Side-chain recognition between a minibinder and an Actinomycetota metal-binding protein

A tryptophan, its broad indole ring projecting from a strand, is the most distinctive residue of this site on a metal-binding protein from Actinomycetota. The site also includes a helical surface where valine, methionine and glycine lie among polar and charged residues.

Target sequence: MTCPCGHDEHRVPTTRDEIVAAMGLRNRLGDLLETVADDSSKWMSVMRCRECGRYWADDSLDSGHATLMFVYPIETGDPQAWLAQAQNVWA

Starting minibinder, 85 residues: QSIDEVGLEVAVEIAKLLYGDKIAEKDLELASKYFDTKNGSEQLSDNKWIVYLVSKKYGLLFAITLERNKKGEYKASLDLYDLNQ

A model of the two together, with the target as the first chain:
């Protein structure tokens, strides 16, 4: 059964185009994702899909005018531990 | 600084990610000016807005979602729509 979040259909972005697509994905998923761990020092959080329970990273890119937010799927048994070790994918 | 100005600045930065130096600030305008309407932005909640901008050059509508924290810092995200569809 396929979750409406599409966790298996997406990947960690590695190009500028993919990051912009991940910004759009963040908007489309909206309230389906709920924040379960936050690290304000990195402007990152981990979110959980309300339907399937799978986790997403809420990551950031500093533009100077605002922080640009985008999402991608992750796999972890411990969201806070994952977040503690995580690095912004576009530094 | 108005929310419309924040949205425009963000849209310029995102457009530079997509198109590099091929796009300039002059190539983006608030959707209210493009559509000759009163609405270039909407407040979605107490700390959240959406700002609409148009690139005539690329035929795109930029919908910039802005979320402001207690410190006045913005998180931004984007959705794009093709004006020719």
């Amino acid at each position: 059964m396929t979750c409406p979040c599409g966790h298996d259909e997406h990947r960690v972005p590695t190009t500028r185009d993919e990051i912009v697509a991940a910004m759009g994905l963040r908007n489309r998923l909206g309230d389906l994702l709920e924040t379960v761990a936050d690290d304000s020092s990195k402007w990152m959080s981990v979110m959980r899909c309300r339907e399937c329970g799978r986790y997403w990273a809420d990551d950031s890119l500093d533009s100077g005018h605002a922080t640009l937010m985008f999402v991608y799927p992750i796999e972890t048994g411990d969201p806070q531990a994952w977040l503690a070790q995580a690095q912004n994918v576009w530094a | 600084q108005s929310i419309d100005e924040v949205g425009l600045e963000v849209a310029v930065e995102i457009a530079k990610l997509l198109y590099g130096d091929k796009i300039a600030e002059k190539d983006l305008e608030l959707a209210s000016k493009y559509f000759d309407t009163k609405n270039g932005s909407e407040q979605l909640s107490d700390n959240k807005w959406i700002v609409y901008l148009v690139s005539k050059k690329y035929g795109l509508l930029f919908a910039i979602t802005l979320e402001r924290n207690k410190k006045g810092e913005y998180k931004a995200s984007l959705d794009l729509y093709d004006l020719n569809q």

All structures here are computed, and whether a mutation helps or harms binding is a prediction that no experiment has checked.

The binder's first helix lays Ile14, Leu17 and Leu18 against target Val20. Its fifth strand makes backbone hydrogen bonds with target Gly24, Thr67 and Met69, and rests Glu73 and Lys75 on the tryptophan, Trp43. Each candidate is made from, and compared with, the current lead, meaning the best design so far.

The first candidate combines E73K and L78Y in the fifth strand, and predicted affinity decreases. Originally, Glu73 lies against target Trp43 and Leu78 against target Met23. The candidate cannot be placed reliably on the target, so contacts explain nothing here and neither mutation can be singled out.

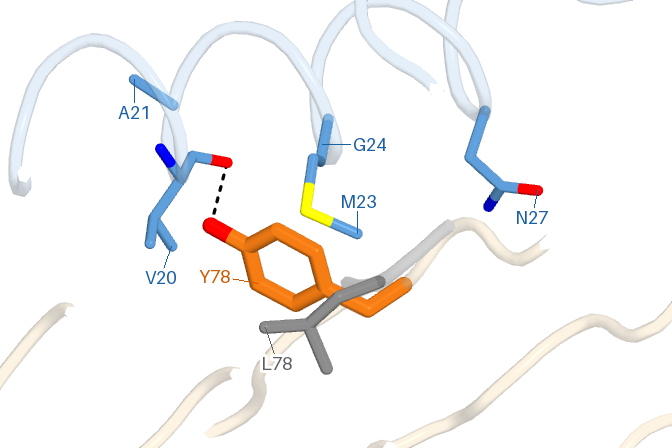
L78Y is shown near target Val20, Met23, Gly24 and Asn27, with the old side chain gray, the new one orange and target residues blue. In every panel, a dashed line is a polar contact in that particular model; the discussion ignores those that don't recur across predictions.

With L18K in the first helix and T65I in the fourth strand, the modelled interface improves. Lys18 keeps the leucine's contact with target Val20 and adds a salt bridge to target Asp17, as suits a long carbon chain with a charged tip. Ile65 settles against target Asn27, which threonine only grazed. Binder Leu17 gains a backbone hydrogen bond to target Arg16 but leaves target Leu61. Either mutation or both may be responsible, and both pass into the current lead.

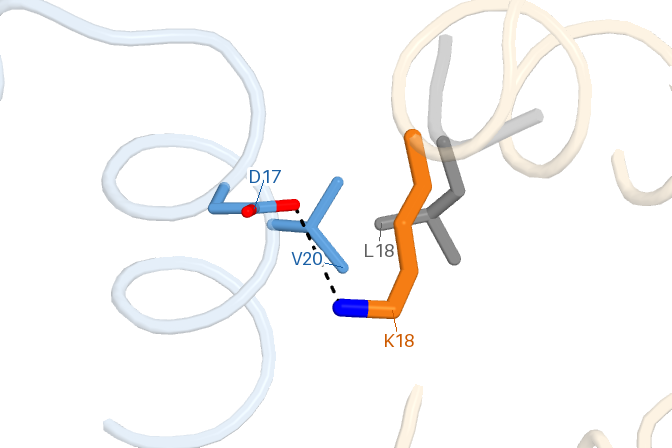
L18K is shown with target Asp17 and Val20.

Pairing E73M with L78E is computed to be strongly unfavorable. No trustworthy arrangement emerges to show what becomes of the contacts with target Trp43 and Met23. A carboxylate beside that methionine could be costly, but the two effects cannot be separated.

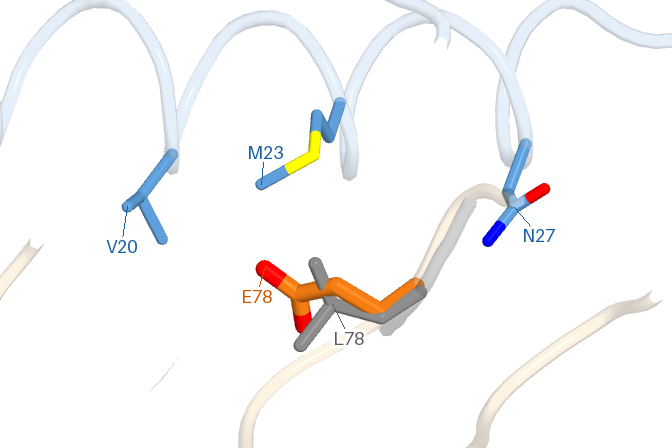
L78E is shown with target Val20, Met23 and Asn27.

For L78H alone, predicted affinity decreases. Histidine reaches target Val20 as well as Met23 and keeps the backbone bond to Gly24, but loses the one to Asn27. Binder Ile14 parts from target Leu68, and Leu17 loses its bond to target Arg16, suggesting that the ring displaces the binder's helix.

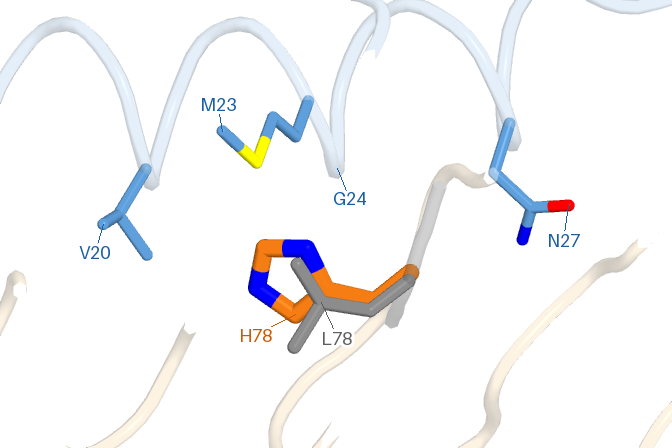
L78H is shown with target Val20, Met23, Gly24 and Asn27.

The modelled interface also deteriorates with L78F. Phenylalanine touches target Val20 and Met23, but the backbone bonds to target Gly24 and Asn27 disappear, as does the salt bridge from binder Lys18. Since polar and nonpolar rings both fare poorly, bulk is the likely difficulty.

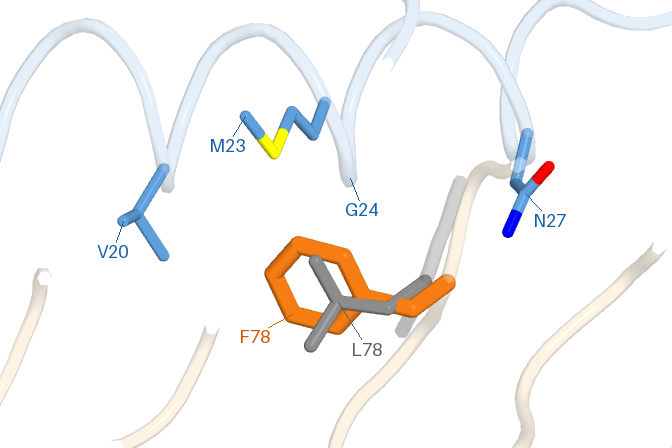
L78F is shown with target Val20, Met23, Gly24 and Asn27.

With L78A, predicted affinity increases greatly. Alanine gives up the leucine's packing on target Met23 and its backbone bond to Asn27, while retaining the bond to Gly24. In return, binder Ser77 gains contact with target Met23 and a hydrogen bond to target Arg26, and the backbone of binder Ala63 bonds to target Asn27. The small methyl group probably lets the strands sit closer to the target helix. This candidate becomes the current lead.

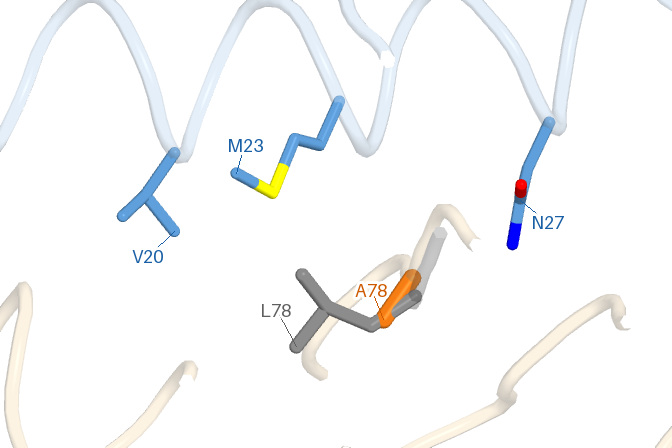
L78A is shown with target Val20, Met23 and Asn27.

E9A in the first helix, together with E73D, leaves predicted affinity essentially unchanged. Ala9 still touches target His65 without the glutamate's hydrogen bond, and the shorter Asp73 scarcely reaches target Trp43. Neither original interaction appears essential, and the current lead stays.

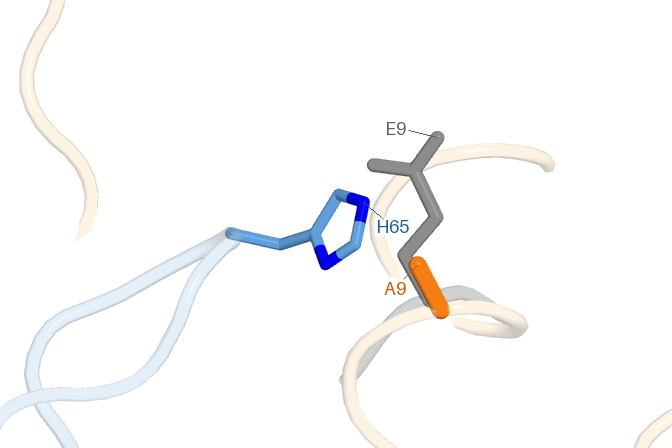
E9A is shown with target His65.

N69L, in the fourth strand, is computed to be neutral. Leucine lies against target Trp43, which asparagine only brushed, but the added contact brings no evident benefit and the mutation is not kept.

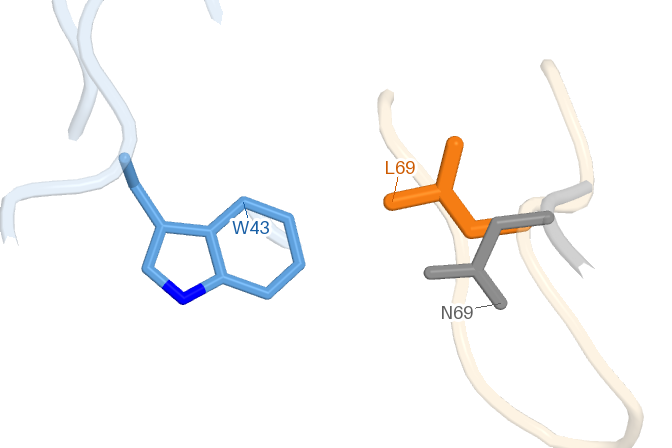
N69L is shown with target Trp43.

When the first helix carries E13F, the modelled interface deteriorates. Glutamate lies against target Ser63 and His65, whereas phenylalanine contacts target Leu61, Ser63 and Leu68. Binder Val10 replaces Ile14 against target Leu68, and binder Ser77 loses target Met23. The ring seems to find hydrophobic partners at the expense of existing packing.

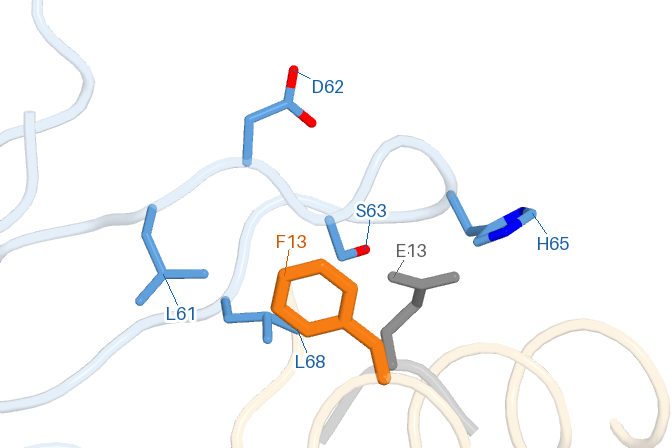
E13F is shown with target Leu61, Ser63, His65 and Leu68.

N69M makes no appreciable difference to predicted affinity and is not carried forward. Where asparagine skimmed target Trp43, methionine finds no lasting partner. Taken with the leucine candidate, this suggests that binder position 69 contributes little.

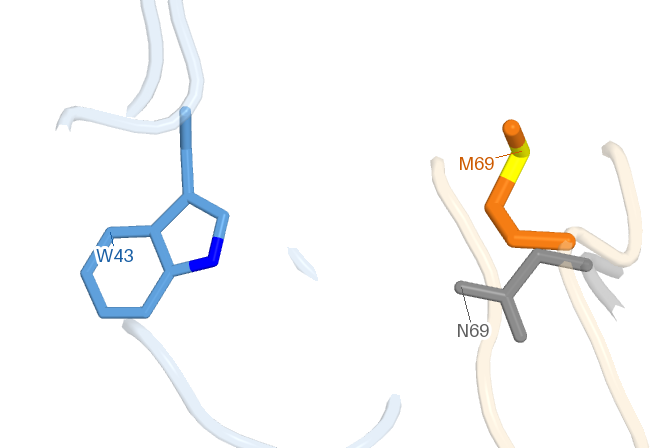
N69M is shown with target Trp43.

Under E9H and E73I, the modelled interface holds steady. Histidine reproduces the glutamate's hydrogen bond and packing with target His65, while isoleucine takes over the contact with target Trp43. Neither position appears to need a negative charge, and the current lead is retained.

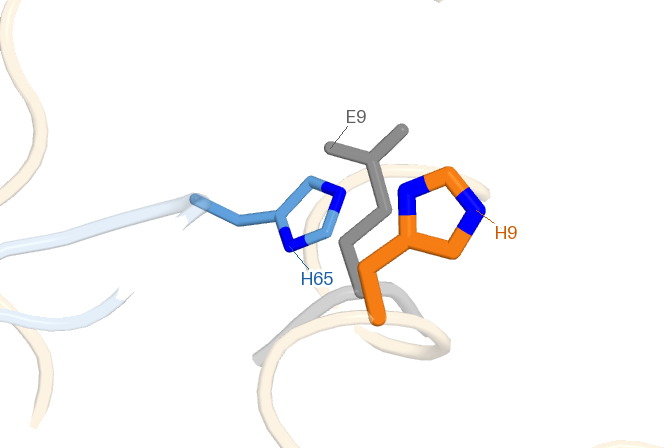
E9H is shown with target His65.

The fifth-strand pair K75Q and S77T is computed to be unfavorable. Gln75 lies on target Trp43 and Met69 as lysine did. Thr77 keeps the serine's hydrogen bond to target Asn27 and touches target Met69, but loses target Met23 and Arg26. Binder Ala63 and Glu73 also lose contacts, and new hydrogen bonds from binder Glu13 and Asp79 do not compensate. Threonine's extra methyl may crowd a tight space, although losing the lysine's charge could also matter.

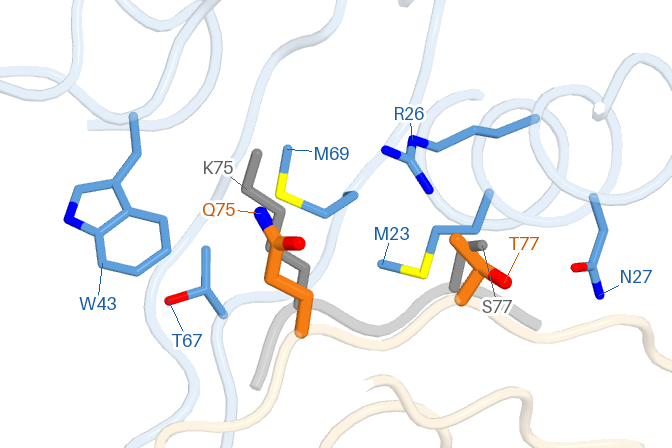
S77T and K75Q are shown with target Met23, Arg26, Asn27, Trp43 and Met69.

With K48R in the third strand, predicted affinity stays about level. Arginine forms a salt bridge with target Asp31, which lysine hardly reached. The cost of shedding water and ordering a flexible side chain may cancel the attraction, and the mutation is not kept.

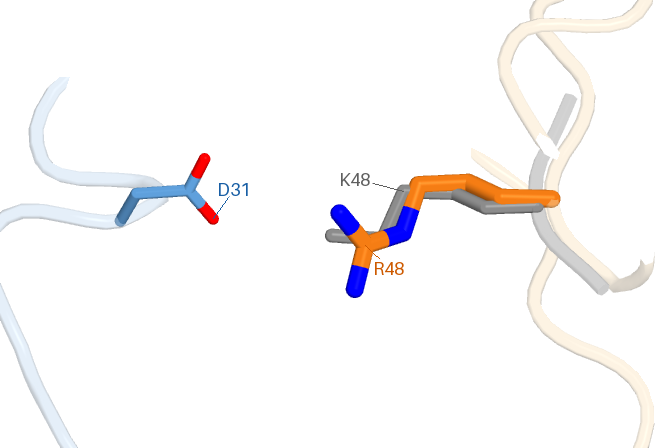
K48R is shown with target Asp31.

L17E, in the first helix, decreases predicted affinity. Leucine rests on target Arg16 and Val20 and makes a backbone hydrogen bond to the arginine. Glutamate still touches Arg16 and forms a salt bridge with it, but gives up the backbone bond and Val20. Nonpolar cover of the valine appears to be worth more than the charge pair.

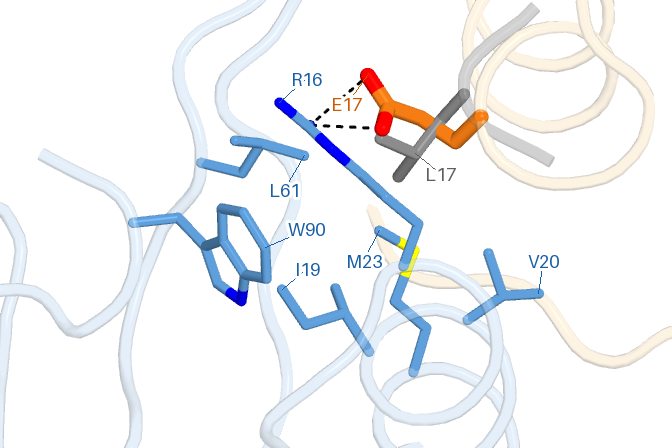
L17E is shown with target Arg16, Ile19, Val20, Met23, Leu61 and Trp90.

The charge reversal K75E is computed to be unfavorable. Packing on target Trp43 and Met69 persists, but binder Ser77 loses its hydrogen bond to target Arg26. Glutamate and glutamine both preserve the lysine's packing partners, so its positive charge, a good match for an indole ring, may be what is missed.

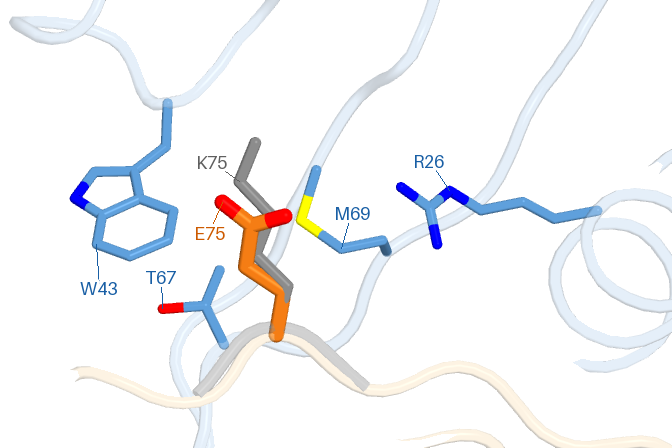
K75E is shown with target Arg26, Trp43, Thr67 and Met69.

With I65N, the modelled interface deteriorates sharply. Asparagine touches target Asn27 as isoleucine did, and even adds a hydrogen bond. However, binder Ala63 loses its backbone bond to that residue, and binder Ser77 separates from target Arg26. The new amide plausibly competes for Asn27 and upsets a network that isoleucine supports.

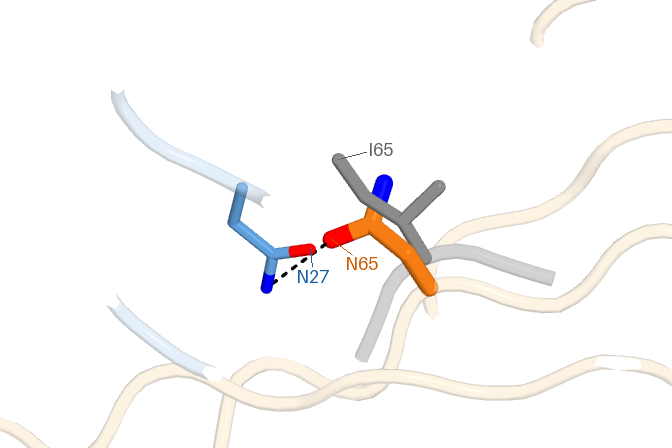
I65N is shown with target Asn27.

For the candidate bearing E9Y and S77F, predicted affinity decreases. Tyr9 touches target His65 without the former hydrogen bond. Phe77 lies on target Arg26 and Met69 but cannot make the serine's bonds to Arg26 and Asn27, and binder Ala63 and Ile65 both lose target Asn27. The earlier tolerance at position 9 points toward S77F, though no candidate isolates it.

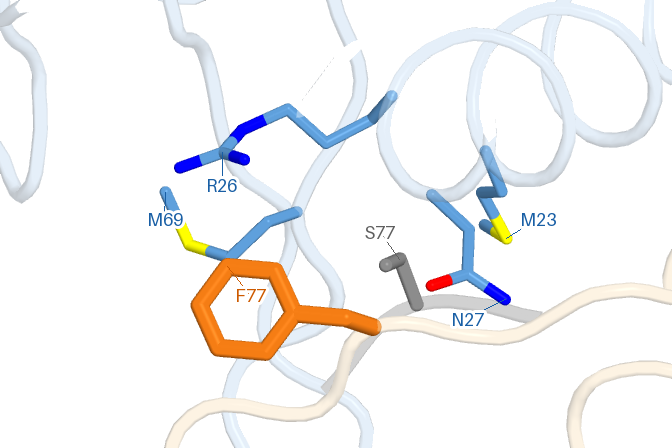
S77F is shown with target Met23, Arg26, Asn27 and Met69.

Combining K48G with the fifth-strand mutation D79L is computed to be unfavorable. Gly48 loses only a marginal contact with target Asp31. Leu79 stays on target Gly24 and reaches Asn27, but forfeits the aspartate's salt bridge to target Arg28. The bonds from binder Ala63 to target Asn27 and from binder Ser77 to target Arg26 also vanish. The lost charge pair is a plausible cause, although glycine could also loosen the sheet.

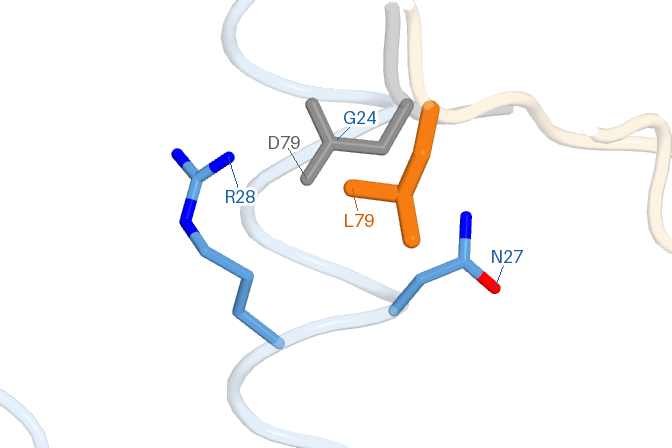
D79L is shown with target Gly24, Asn27 and Arg28.

The best design overall carries L18K, T65I and L78A. Its interface is modelled with confidence, and its predicted affinity is far above that of the start.

Final sequence: QSIDEVGLEVAVEIAKLKYGDKIAEKDLELASKYFDTKNGSEQLSDNKWIVYLVSKKYGLLFAIILERNKKGEYKASADLYDLNQ

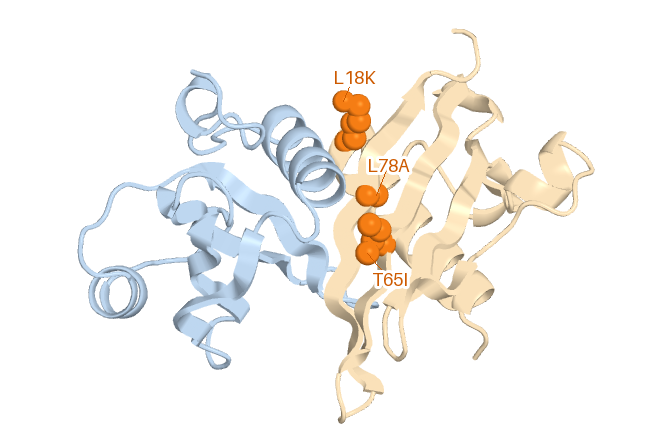
The whole final complex is shown with the target pale blue, the binder pale orange and the side chains from L18K, T65I and L78A as orange spheres.

The predictions favor a binder whose fifth strand bonds through its backbone to target Gly24, Thr67 and Met69 and fits closely around target Arg26 and Asn27. That fit is best with a small alanine at binder position 78, a nonpolar isoleucine at 65 and, judging from paired mutations, serine at 77 and aspartate at 79 facing target Arg28. Lysine is preferred at 75, against target Trp43. On the binder's helix, Ile14 covers target Met23 and Leu68, Leu17 covers target Val20, and Lys18 touches that valine while pairing with target Asp17.

Binder positions 9, 69 and 73 appear tolerant, and a salt bridge from position 48 adds no predicted benefit. The models disfavor rings at 13, 78 and probably 77, glutamate at 17 or 75, and asparagine at 65. On this target, a new contact is not expected to repay the disturbance of the packing and hydrogen bonds around it.